A tryptophan on a helix of TusB, a sulfurtransferase complex subunit from Saccharospirillum, offered its broad indole ring to both chains of an antibody Fv. The structures and binding outcomes described here all came from computation, with nothing measured at the bench.

Target sequence: MAFLTLTQPPTPRQLALFHVWLTSEDRLLLREDARVMIWQPNPTEAQGYIRESDAQALGGERHPDWALINDADWVEMTQQQHPVVTW

Starting Fv: VH: QVQLQQSGAELAKPGASVNLSCKASGYTFTDGVIHWVKQRPGQGLEWIGYILTDTGYSSYNQQFKDKATLTADKSSSTAYMQLSRLTYEDSSVYYCARLPGPGSEEKVKVLVWGTGTTVTVSS VL: DVLMTQIPLSLPVSLGDQASISCRSSQNLQYSNGNNSLEWYLQKPGQSPKLLIYKASNRLSGVPDRFSGSGSGTDFTLKISRVEAEDLGVYYCFQAFQEPFTFGSGTKLEIK

Here is the predicted structure of the unmutated complex.
């Protein structure tokens, strides 16, 4: 189970790589500029997440593909494994 | 009171540039997204783009990508839109707005449109 | 781009009439959870637009219950059960399902 943190919207090349490398067992967390992705369907097979505070900064709106996580959930996810990739 | 106060009317010549401001008050400026919308006289509304006020990231309607530049200044709680290489087609009222997002469960607390800025391009 | 087609473009009414405004999108605006990314705005003469309805059918707090939104997918309707003078203006539907976000062409509600 990979844990990917994305800080910018993916380029078409990065998205093609995600399509090949990510599965439904993987997790994708949106941070920083990548948070704009919550307004669109999750383009990957990975389970999509955003922190509550990050969603709130965008006015709380999100596509249902992106689940909210609280600080405890985020700590638990990161303690199970370090993030594999930050893009 | 939650407000988006926009700068006053602009009169410009073709080929010039103008910078429109949108000052936020009554809420935390970095908690949200500012959208910009164009309305030609007697016409409908066109979405220009948005800016994330905490990071400065912006996304544009392709029609406006080479026309509009969005910026934000956290210290003054002000968003800006620069319109470049003005033509007569750019004569419009321009709004900044806090809009709801796509159709998810939503607890939107600040939904407001700015007062609008009229831009007139005339020789 | 998602085209938003409003019908009619002009809707003359007498005060107290029912009014019905149609909005059709060129693409399905419904998410898998059933929510629709469709909003209705009213712009009164000389004013900025104001939100009335979000997610196709939810009235914003403070909007009178004579306003109702319905529909899903590609076909949406805004109804006003008894038109009052304060309801006159231009109504726009709006989608934020897919960039570029787009408004309908507008429906002017006006007195006969």
């Amino acid at each position: 189970m990979a844990f990917l943190t994305l800080t910018q919207p993916p380029t078409p090349r990065q998205l093609a790589l995600f399509h090949v490398w990510l599965t439904s067992e993987d997790r994708l967390l949106l941070r920083e500029d990548a948070r704009v992705m919550i307004w669109q369907p999750n383009p990957t097979e990975a389970q999509g997440y955003i922190r509550e505070s990050d969603a709130q900064a965008l006015g709380g709106e999100r596509h249902p593909d992106w689940a909210l996580i609280n600080d405890a959930d985020w700590v638990e996810m990161t303690q199970q494994q370090h993030p594999v990739v930050t893009w | 009171q939650v407000q988006l106060q926009q700068s006053g009317a602009e009169l410009a010549k073709p080929g010039a540039s103008v910078n429109l401001s949108c000052k936020a008050s009554g809420y935390t400026f970095t908690d949200g997204v500012i959208h910009w919308v164009k309305q030609r006289p007697g016409q409908g509304l066109e979405w220009i783009g948005y800016i994330l006020t905490d990071t400065g990231y912006s996304s544009y309607n392709q029609q406006f990508k080479d026309k509009a530049t969005l910026t934000a200044d956290k210290s003054s709680s002000t968003a800006y839109m620069q319109l470049s290489r003005l033509t007569y087609e750019d004569s419009s009222v321009y709004y900044c707005a806090r809009l709801p997002g796509p159709g998810s469960e939503e607890k939107v607390k600040v939904l407001v449109w700015g007062t609008g800025t009229t831009v007139t391009v005339s020789s | 781009d998602v085209l938003m087609t409003q019908i009619p473009l002009s809707l003359p009414v007498s005060l107290g009439d029912q009014a019905s405004i149609s909005c059709r999108s060129s693409q399905n605006l419904q998410y898998s959870n059933g929510n629709n990314s469709l909003e209705w705005y009213l712009q009164k003469p000389g004013q900025s637009p104001k939100l009335l309805i979000y997610k196709a059918s939810n009235r914003l707090s403070g909007v009178p219950d004579r306003f109702s939104g319905s529909g899903s997918g590609t076909d949406f309707t805004l109804k006003i059960s008894r038109v009052e003078a304060e309801d006159l203006g231009v109504y726009y539907c709006f989608q934020a399902f897919q960039e570029p976000f787009t408004f309908g062409s507008g429906t002017k509600l006006e007195i006969k």

Binder residues are marked HC (heavy chain) or LC (light chain) and numbered sequentially along each chain; unmarked residues belong to the target. At the start, the target's Trp39 lay against HC Val33, HC Tyr50, HC Pro102 and LC Phe101. CDR-H2 covered neighbouring Val36 and made polar contacts with Asp33 and Arg35, while CDR-L1 rested on His63 and Pro64.

With phenylalanine installed in place of HC Tyr57, the Fv was predicted to be an equivalent binder. Both rings packed against Pro9, Asp33 and Val36, suggesting that the hydroxyl added little to this CDR-H2 contact. The starting design remained the running best.

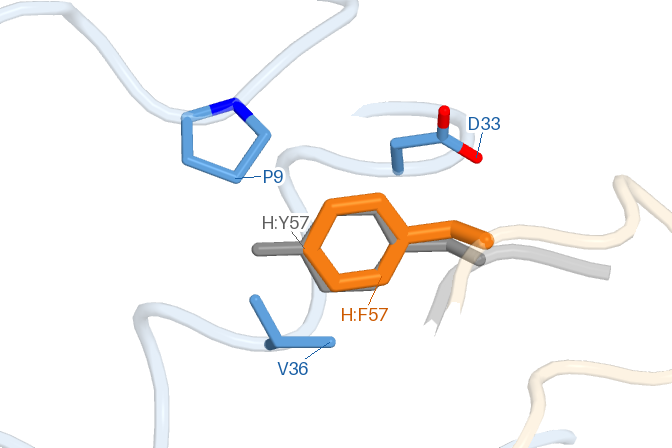
Phenylalanine (new, orange) in place of HC Tyr57 (old, gray), with the target's Pro9, Asp33 and Val36 in blue. Here and below, any dashes link polar atoms that lie close in one sampled model; a bond that most other predictions lack is treated as absent in the text.

Carrying serine in place of HC Tyr50 and threonine in place of HC Ser104, the next variant was greatly impaired in predicted binding. The tyrosine had covered Val36 and Trp39, whereas HC Ser104 had only grazed Glu61. The variant could not be placed reliably on the target. Loss of the ring was the likelier cause, though the substitutions were not separated.

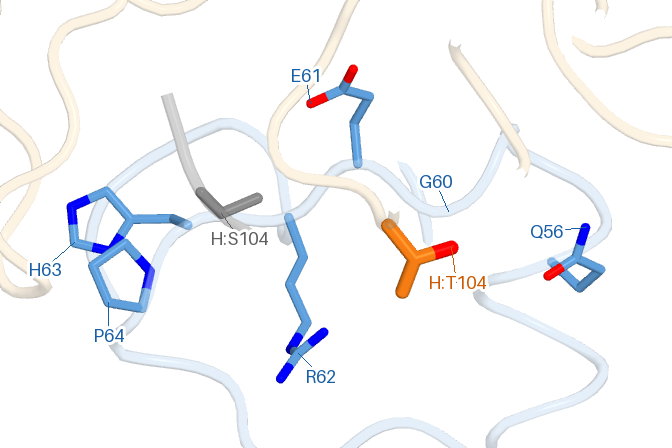
Threonine in place of HC Ser104, overlaid on the earlier pose near Gly60, Glu61 and Arg62.

Tyrosine in place of HC Val33 seemed, in the model, to hurt binding. The compact CDR-H1 valine had fitted against Trp39 and Leu58. No dependable pose emerged with tyrosine, which may have been too bulky for that space.

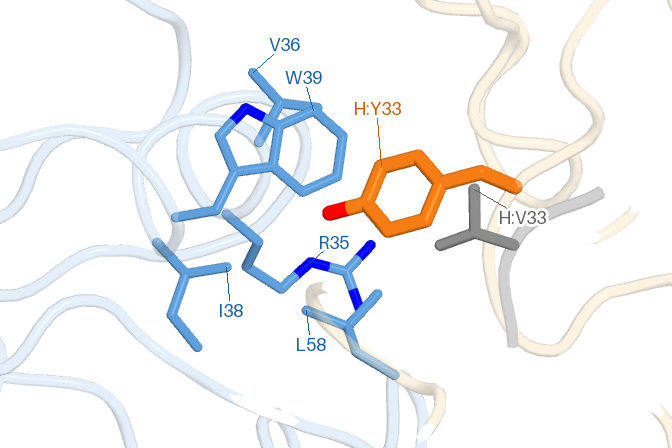
Tyrosine in place of HC Val33, with Val36, Trp39 and Leu58.

Predicted affinity after placing phenylalanine at HC Tyr57, glycine at HC Val110 and tryptophan at LC Phe101 stood above that of the running best. The phenylalanine kept the tyrosine's contacts, and neither residue at HC 110 touched the target steadily. The CDR-L3 tryptophan packed on Trp39 as its predecessor had, while HC Pro102 lost that contact. A larger aromatic surface may have suited the indole, but the glycine could also have contributed by altering CDR-H3. All three substitutions were carried forward.

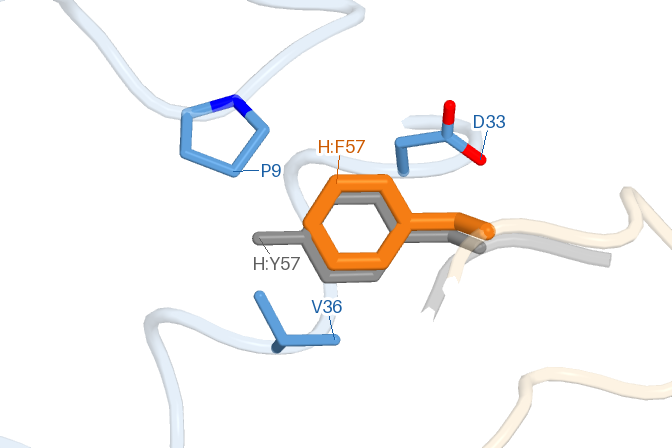
Phenylalanine in place of HC Tyr57, with Pro9, Asp33 and Val36.

Serine in place of LC Glu99 rendered the modelled binder less sticky toward the target. The glutamate had brushed Trp39 and Gln40, and the shorter serine reached only Gln40. So marginal a contact did not fully explain the decline.

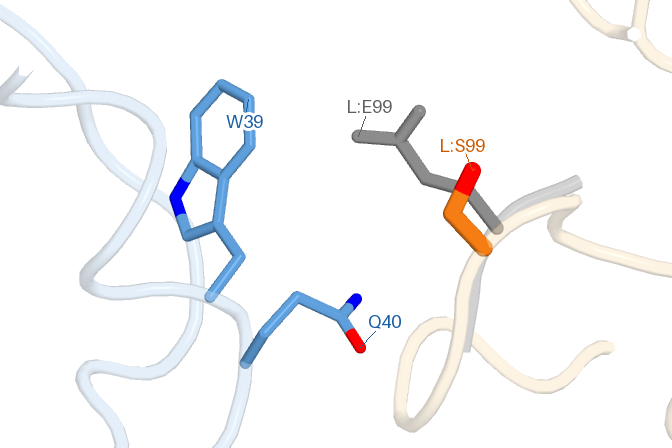
Serine in place of LC Glu99, with Trp39 and Gln40.

With histidine in place of HC Tyr50, the Fv was predicted to be an inferior binder. Histidine still packed on Trp39 but no longer on Val36. The smaller, more polar ring apparently could not cover both hydrophobic side chains.

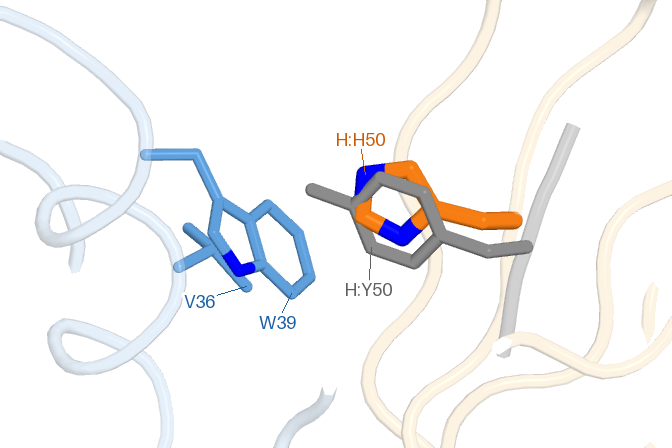
Histidine in place of HC Tyr50, with Val36 and Trp39.

A variant carrying glutamine in place of HC Tyr50, methionine in place of HC Ser104 and valine in place of LC Asn33 was severely impaired in computed binding. The tyrosine had packed on Val36 and Trp39 and the asparagine on Pro64, while the serine had no stable contact by then. The new pose was too uncertain to interpret. The result fitted a need for the ring at HC 50, without isolating it.

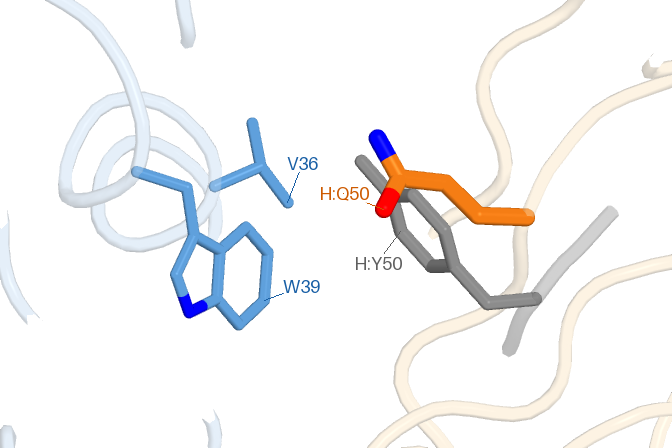
Glutamine in place of HC Tyr50, with Val36 and Trp39.

Aspartate in place of HC Gly103 appeared to help predicted binding, and this variant became the running best. Neither residue touched the target consistently, so the contacts offered no explanation. Replacing a flexible glycine may have narrowed the range of shapes open to CDR-H3.

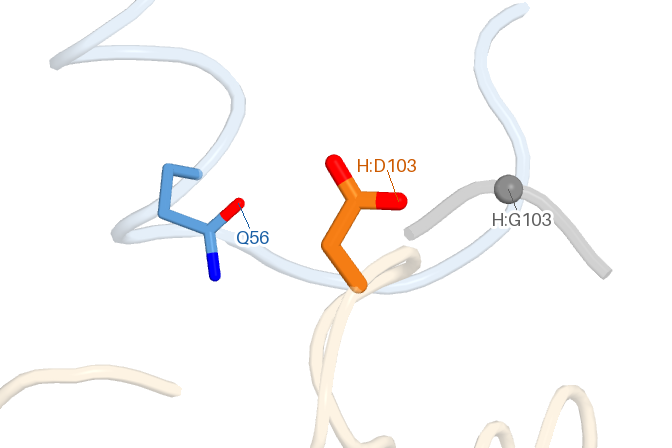
Aspartate in place of HC Gly103 near Gln56, with the earlier binder overlaid on the new pose.

Computed affinity after putting tyrosine in place of HC Asp54, HC Phe57 and LC Gln98 fell far below that of the running best. The aspartate had formed a salt bridge with Arg35, the phenylalanine had covered Pro9, Asp33 and Val36, and the glutamine had skimmed Gln40. No reliable pose was found. Since the two rings at HC 57 had earlier been interchangeable, suspicion fell on the lost charge pair or the added bulk at HC 54 and LC 98.

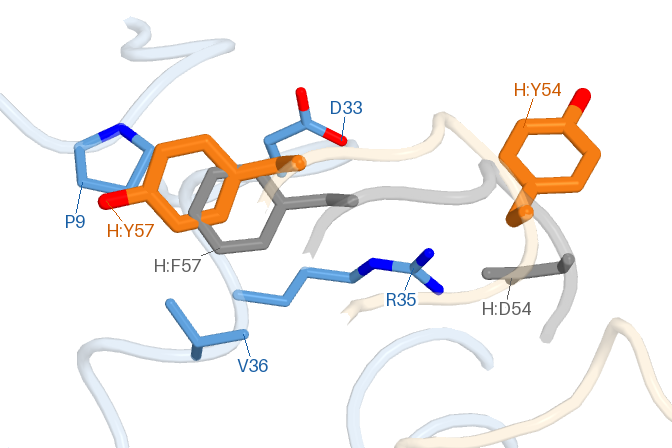
Tyrosines in place of HC Asp54 and HC Phe57, with Pro9, Asp33, Arg35 and Val36.

Tyrosines in place of HC Asp31 and HC Leu99 made the modelled binder stickier, and both were carried forward. HC Tyr31 packed on Ala57, which the aspartate had scarcely reached. The leucine had lain against Trp39, Gly59 and Gly60; HC Tyr99 instead packed on Gly60 and formed a backbone-to-backbone hydrogen bond with it. Glycines leave their main chain accessible, which plausibly favored this close approach. LC Phe97 lost its backbone hydrogen bond to Gln40, and neither tyrosine could be credited alone.

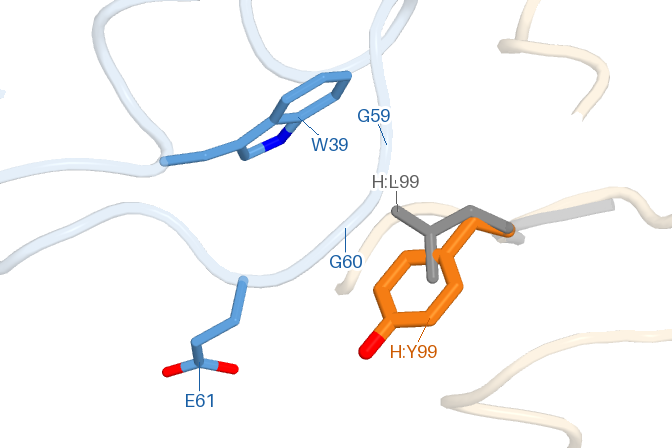
Tyrosine in place of HC Leu99, with Trp39, Gly59, Gly60 and Glu61.

With tyrosine in place of HC Pro100, the Fv was predicted to be a far inferior binder. The proline had shared a backbone hydrogen bond with Gly60, but the tyrosine merely brushed Gly59. HC Tyr99 traded its hold on Gly60 for packing on Glu61, and HC Leu52 lost contact with Leu58. The proline had probably been holding CDR-H3 in a shape that matched the target loop.

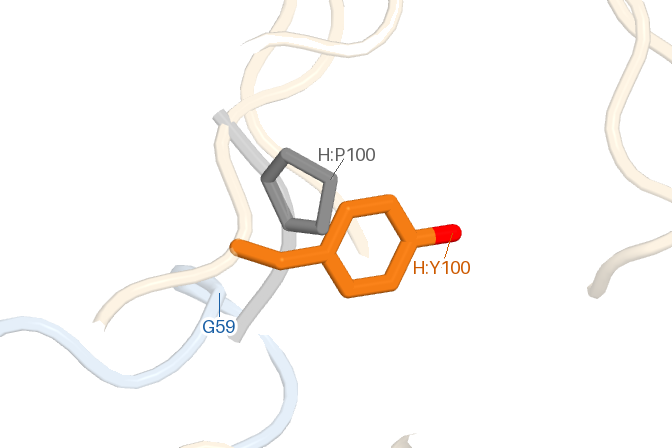
Tyrosine in place of HC Pro100, with Gly59.

Carrying glycine in place of HC Val33, the binder was heavily impaired in the prediction. Packing on Trp39 and Leu58 dwindled to a faint touch on Leu58. Together with the earlier tyrosine, this suggested a space that needed filling, but only by a modest side chain.

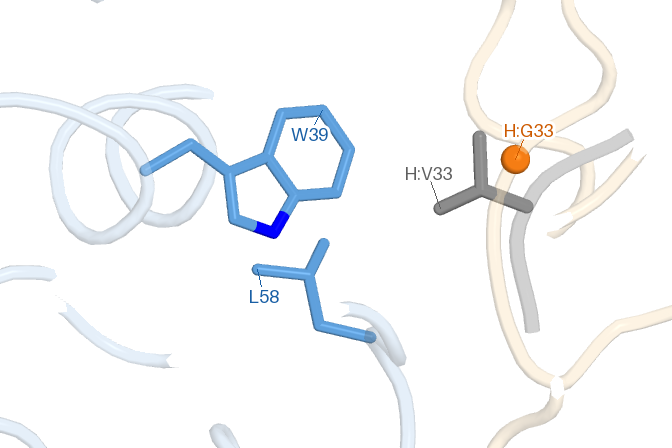
Glycine in place of HC Val33, with Trp39 and Leu58.

Valine in place of HC Tyr31 seemed to help modelled binding and gave a new running best. Valine only grazed Ala57, where tyrosine had packed, and the changes spread further. LC Tyr31 and LC Ser37 gained hydrogen bonds to Glu61, while LC Glu39 came close to that like charge. Three contacts disappeared: the HC Gly32 backbone bond to Ala57, HC Leu52 packing on Leu58, and the LC Lys55 salt bridge with Glu61. The smaller residue may have let the Fv settle differently, though this mixed exchange did not clearly account for the gain.

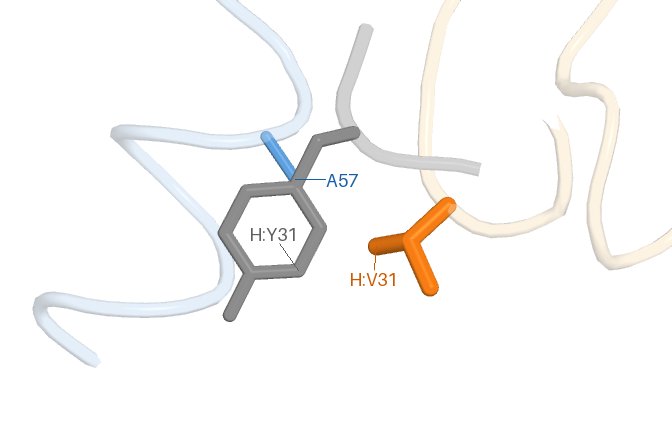
Valine in place of HC Tyr31 beside Ala57, with the earlier binder overlaid on the new pose.

Predicted affinity with phenylalanine in place of HC Leu52, threonine in place of HC Asp54 and serine in place of LC Ala96 stood far below that of the running best. The original residues had respectively packed on Val36, paired with Arg35 and packed on Glu61. The variant had no trustworthy pose. Removing the aspartate again accompanied a large loss, but crowding at Val36 or the change beside Glu61 could also have been responsible.

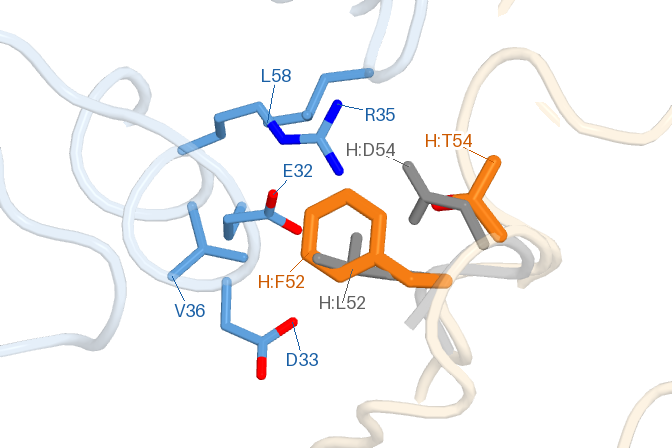
Phenylalanine in place of HC Leu52 and threonine in place of HC Asp54, with Asp33, Arg35 and Val36.

Serine in place of HC Gly101 left the modelled binder less sticky. It packed on Gly59, whereas the glycine had only skimmed Gly60. However, both light-chain hydrogen bonds to Glu61 vanished, along with the close approach of LC Glu39. Even a small side chain here may have shifted the fit against the target loop.

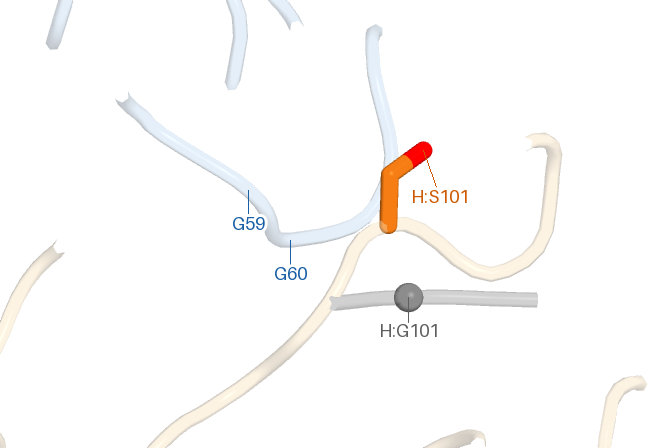
Serine in place of HC Gly101, with Gly59 and Gly60.

With alanine in place of HC Pro100, the Fv was expected to be a much inferior binder. Both residues touched Gly59 and Gly60 only lightly. Yet HC Tyr99 lost its backbone bond to Gly60, HC Pro102 its packing on Glu61, and LC Tyr31 its hydrogen bond to Glu61, although HC Gly32 regained its bond to Ala57. Small and large replacements had now both fared badly, pointing to proline's backbone restraint.

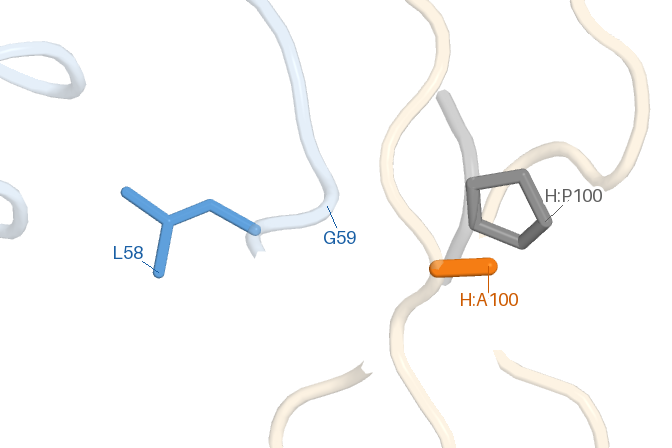
Alanine in place of HC Pro100, with Leu58 and Gly59.

Carrying tyrosine in place of HC Val33, aspartate in place of HC Tyr50 and isoleucine in place of HC Leu52, the binder was greatly impaired in predicted binding. The original trio had covered Val36, Trp39 and Leu58, and no credible pose remained. Added bulk at HC 33 and a charge against hydrophobic surface at HC 50 were both plausible causes; the isoleucine's effect was unknown.

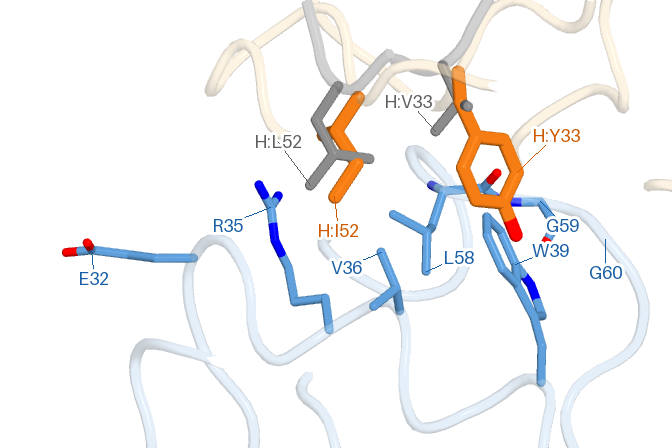
Tyrosine in place of HC Val33 and isoleucine in place of HC Leu52, overlaid on the earlier pose with Val36, Trp39 and Leu58.

The best design overall was the variant that introduced HC Val31. It also carried HC Phe57, HC Tyr99, HC Asp103, HC Gly110 and LC Trp101. Its interface was modelled with confidence, and its predicted binding was far better than that of the starting Fv.

Final Fv: VH: QVQLQQSGAELAKPGASVNLSCKASGYTFTVGVIHWVKQRPGQGLEWIGYILTDTGFSSYNQQFKDKATLTADKSSSTAYMQLSRLTYEDSSVYYCARYPGPDSEEKVKGLVWGTGTTVTVSS VL: DVLMTQIPLSLPVSLGDQASISCRSSQNLQYSNGNNSLEWYLQKPGQSPKLLIYKASNRLSGVPDRFSGSGSGTDFTLKISRVEAEDLGVYYCFQAFQEPWTFGSGTKLEIK

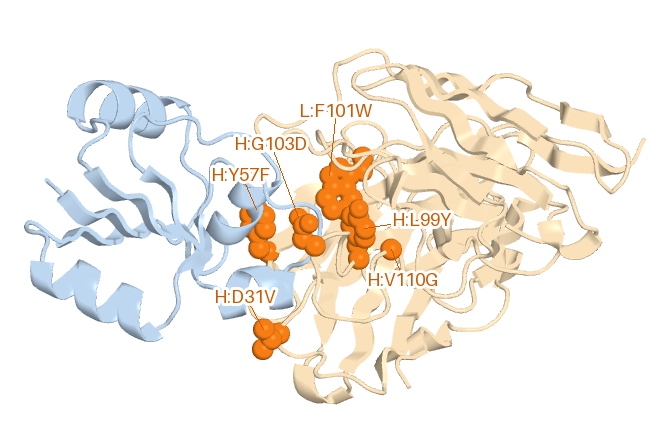
The final complex, with the target in pale blue, the binder in pale orange and side chains that differ from the start as orange spheres.

The predictions favored hydrophobic cover over Val36, Trp39 and Leu58: a compact valine at HC 33, a tyrosine spanning Val36 and Trp39 at HC 50, leucine at HC 52 and an aromatic ring at LC 101. Either phenylalanine or tyrosine served at HC 57. At the polar edge, the best design kept HC Asp54 against Arg35 and HC Thr55 bonded to Asp33, although neither was tested alone.

Along the loop from Gly59 to Pro64, the predictions favored HC Pro100 and HC Gly101, with the HC Tyr99 backbone bonded to Gly60 and light-chain hydroxyls bonded to Glu61. They also preferred valine over tyrosine at HC 31, aspartate over glycine at HC 103 and glutamate over serine at LC 99, for less evident reasons. The changes to avoid were a bulky or absent side chain at HC 33, smaller polar residues at HC 50, replacement of HC Pro100 or HC Gly101 and, less certainly, loss of the acid facing Arg35.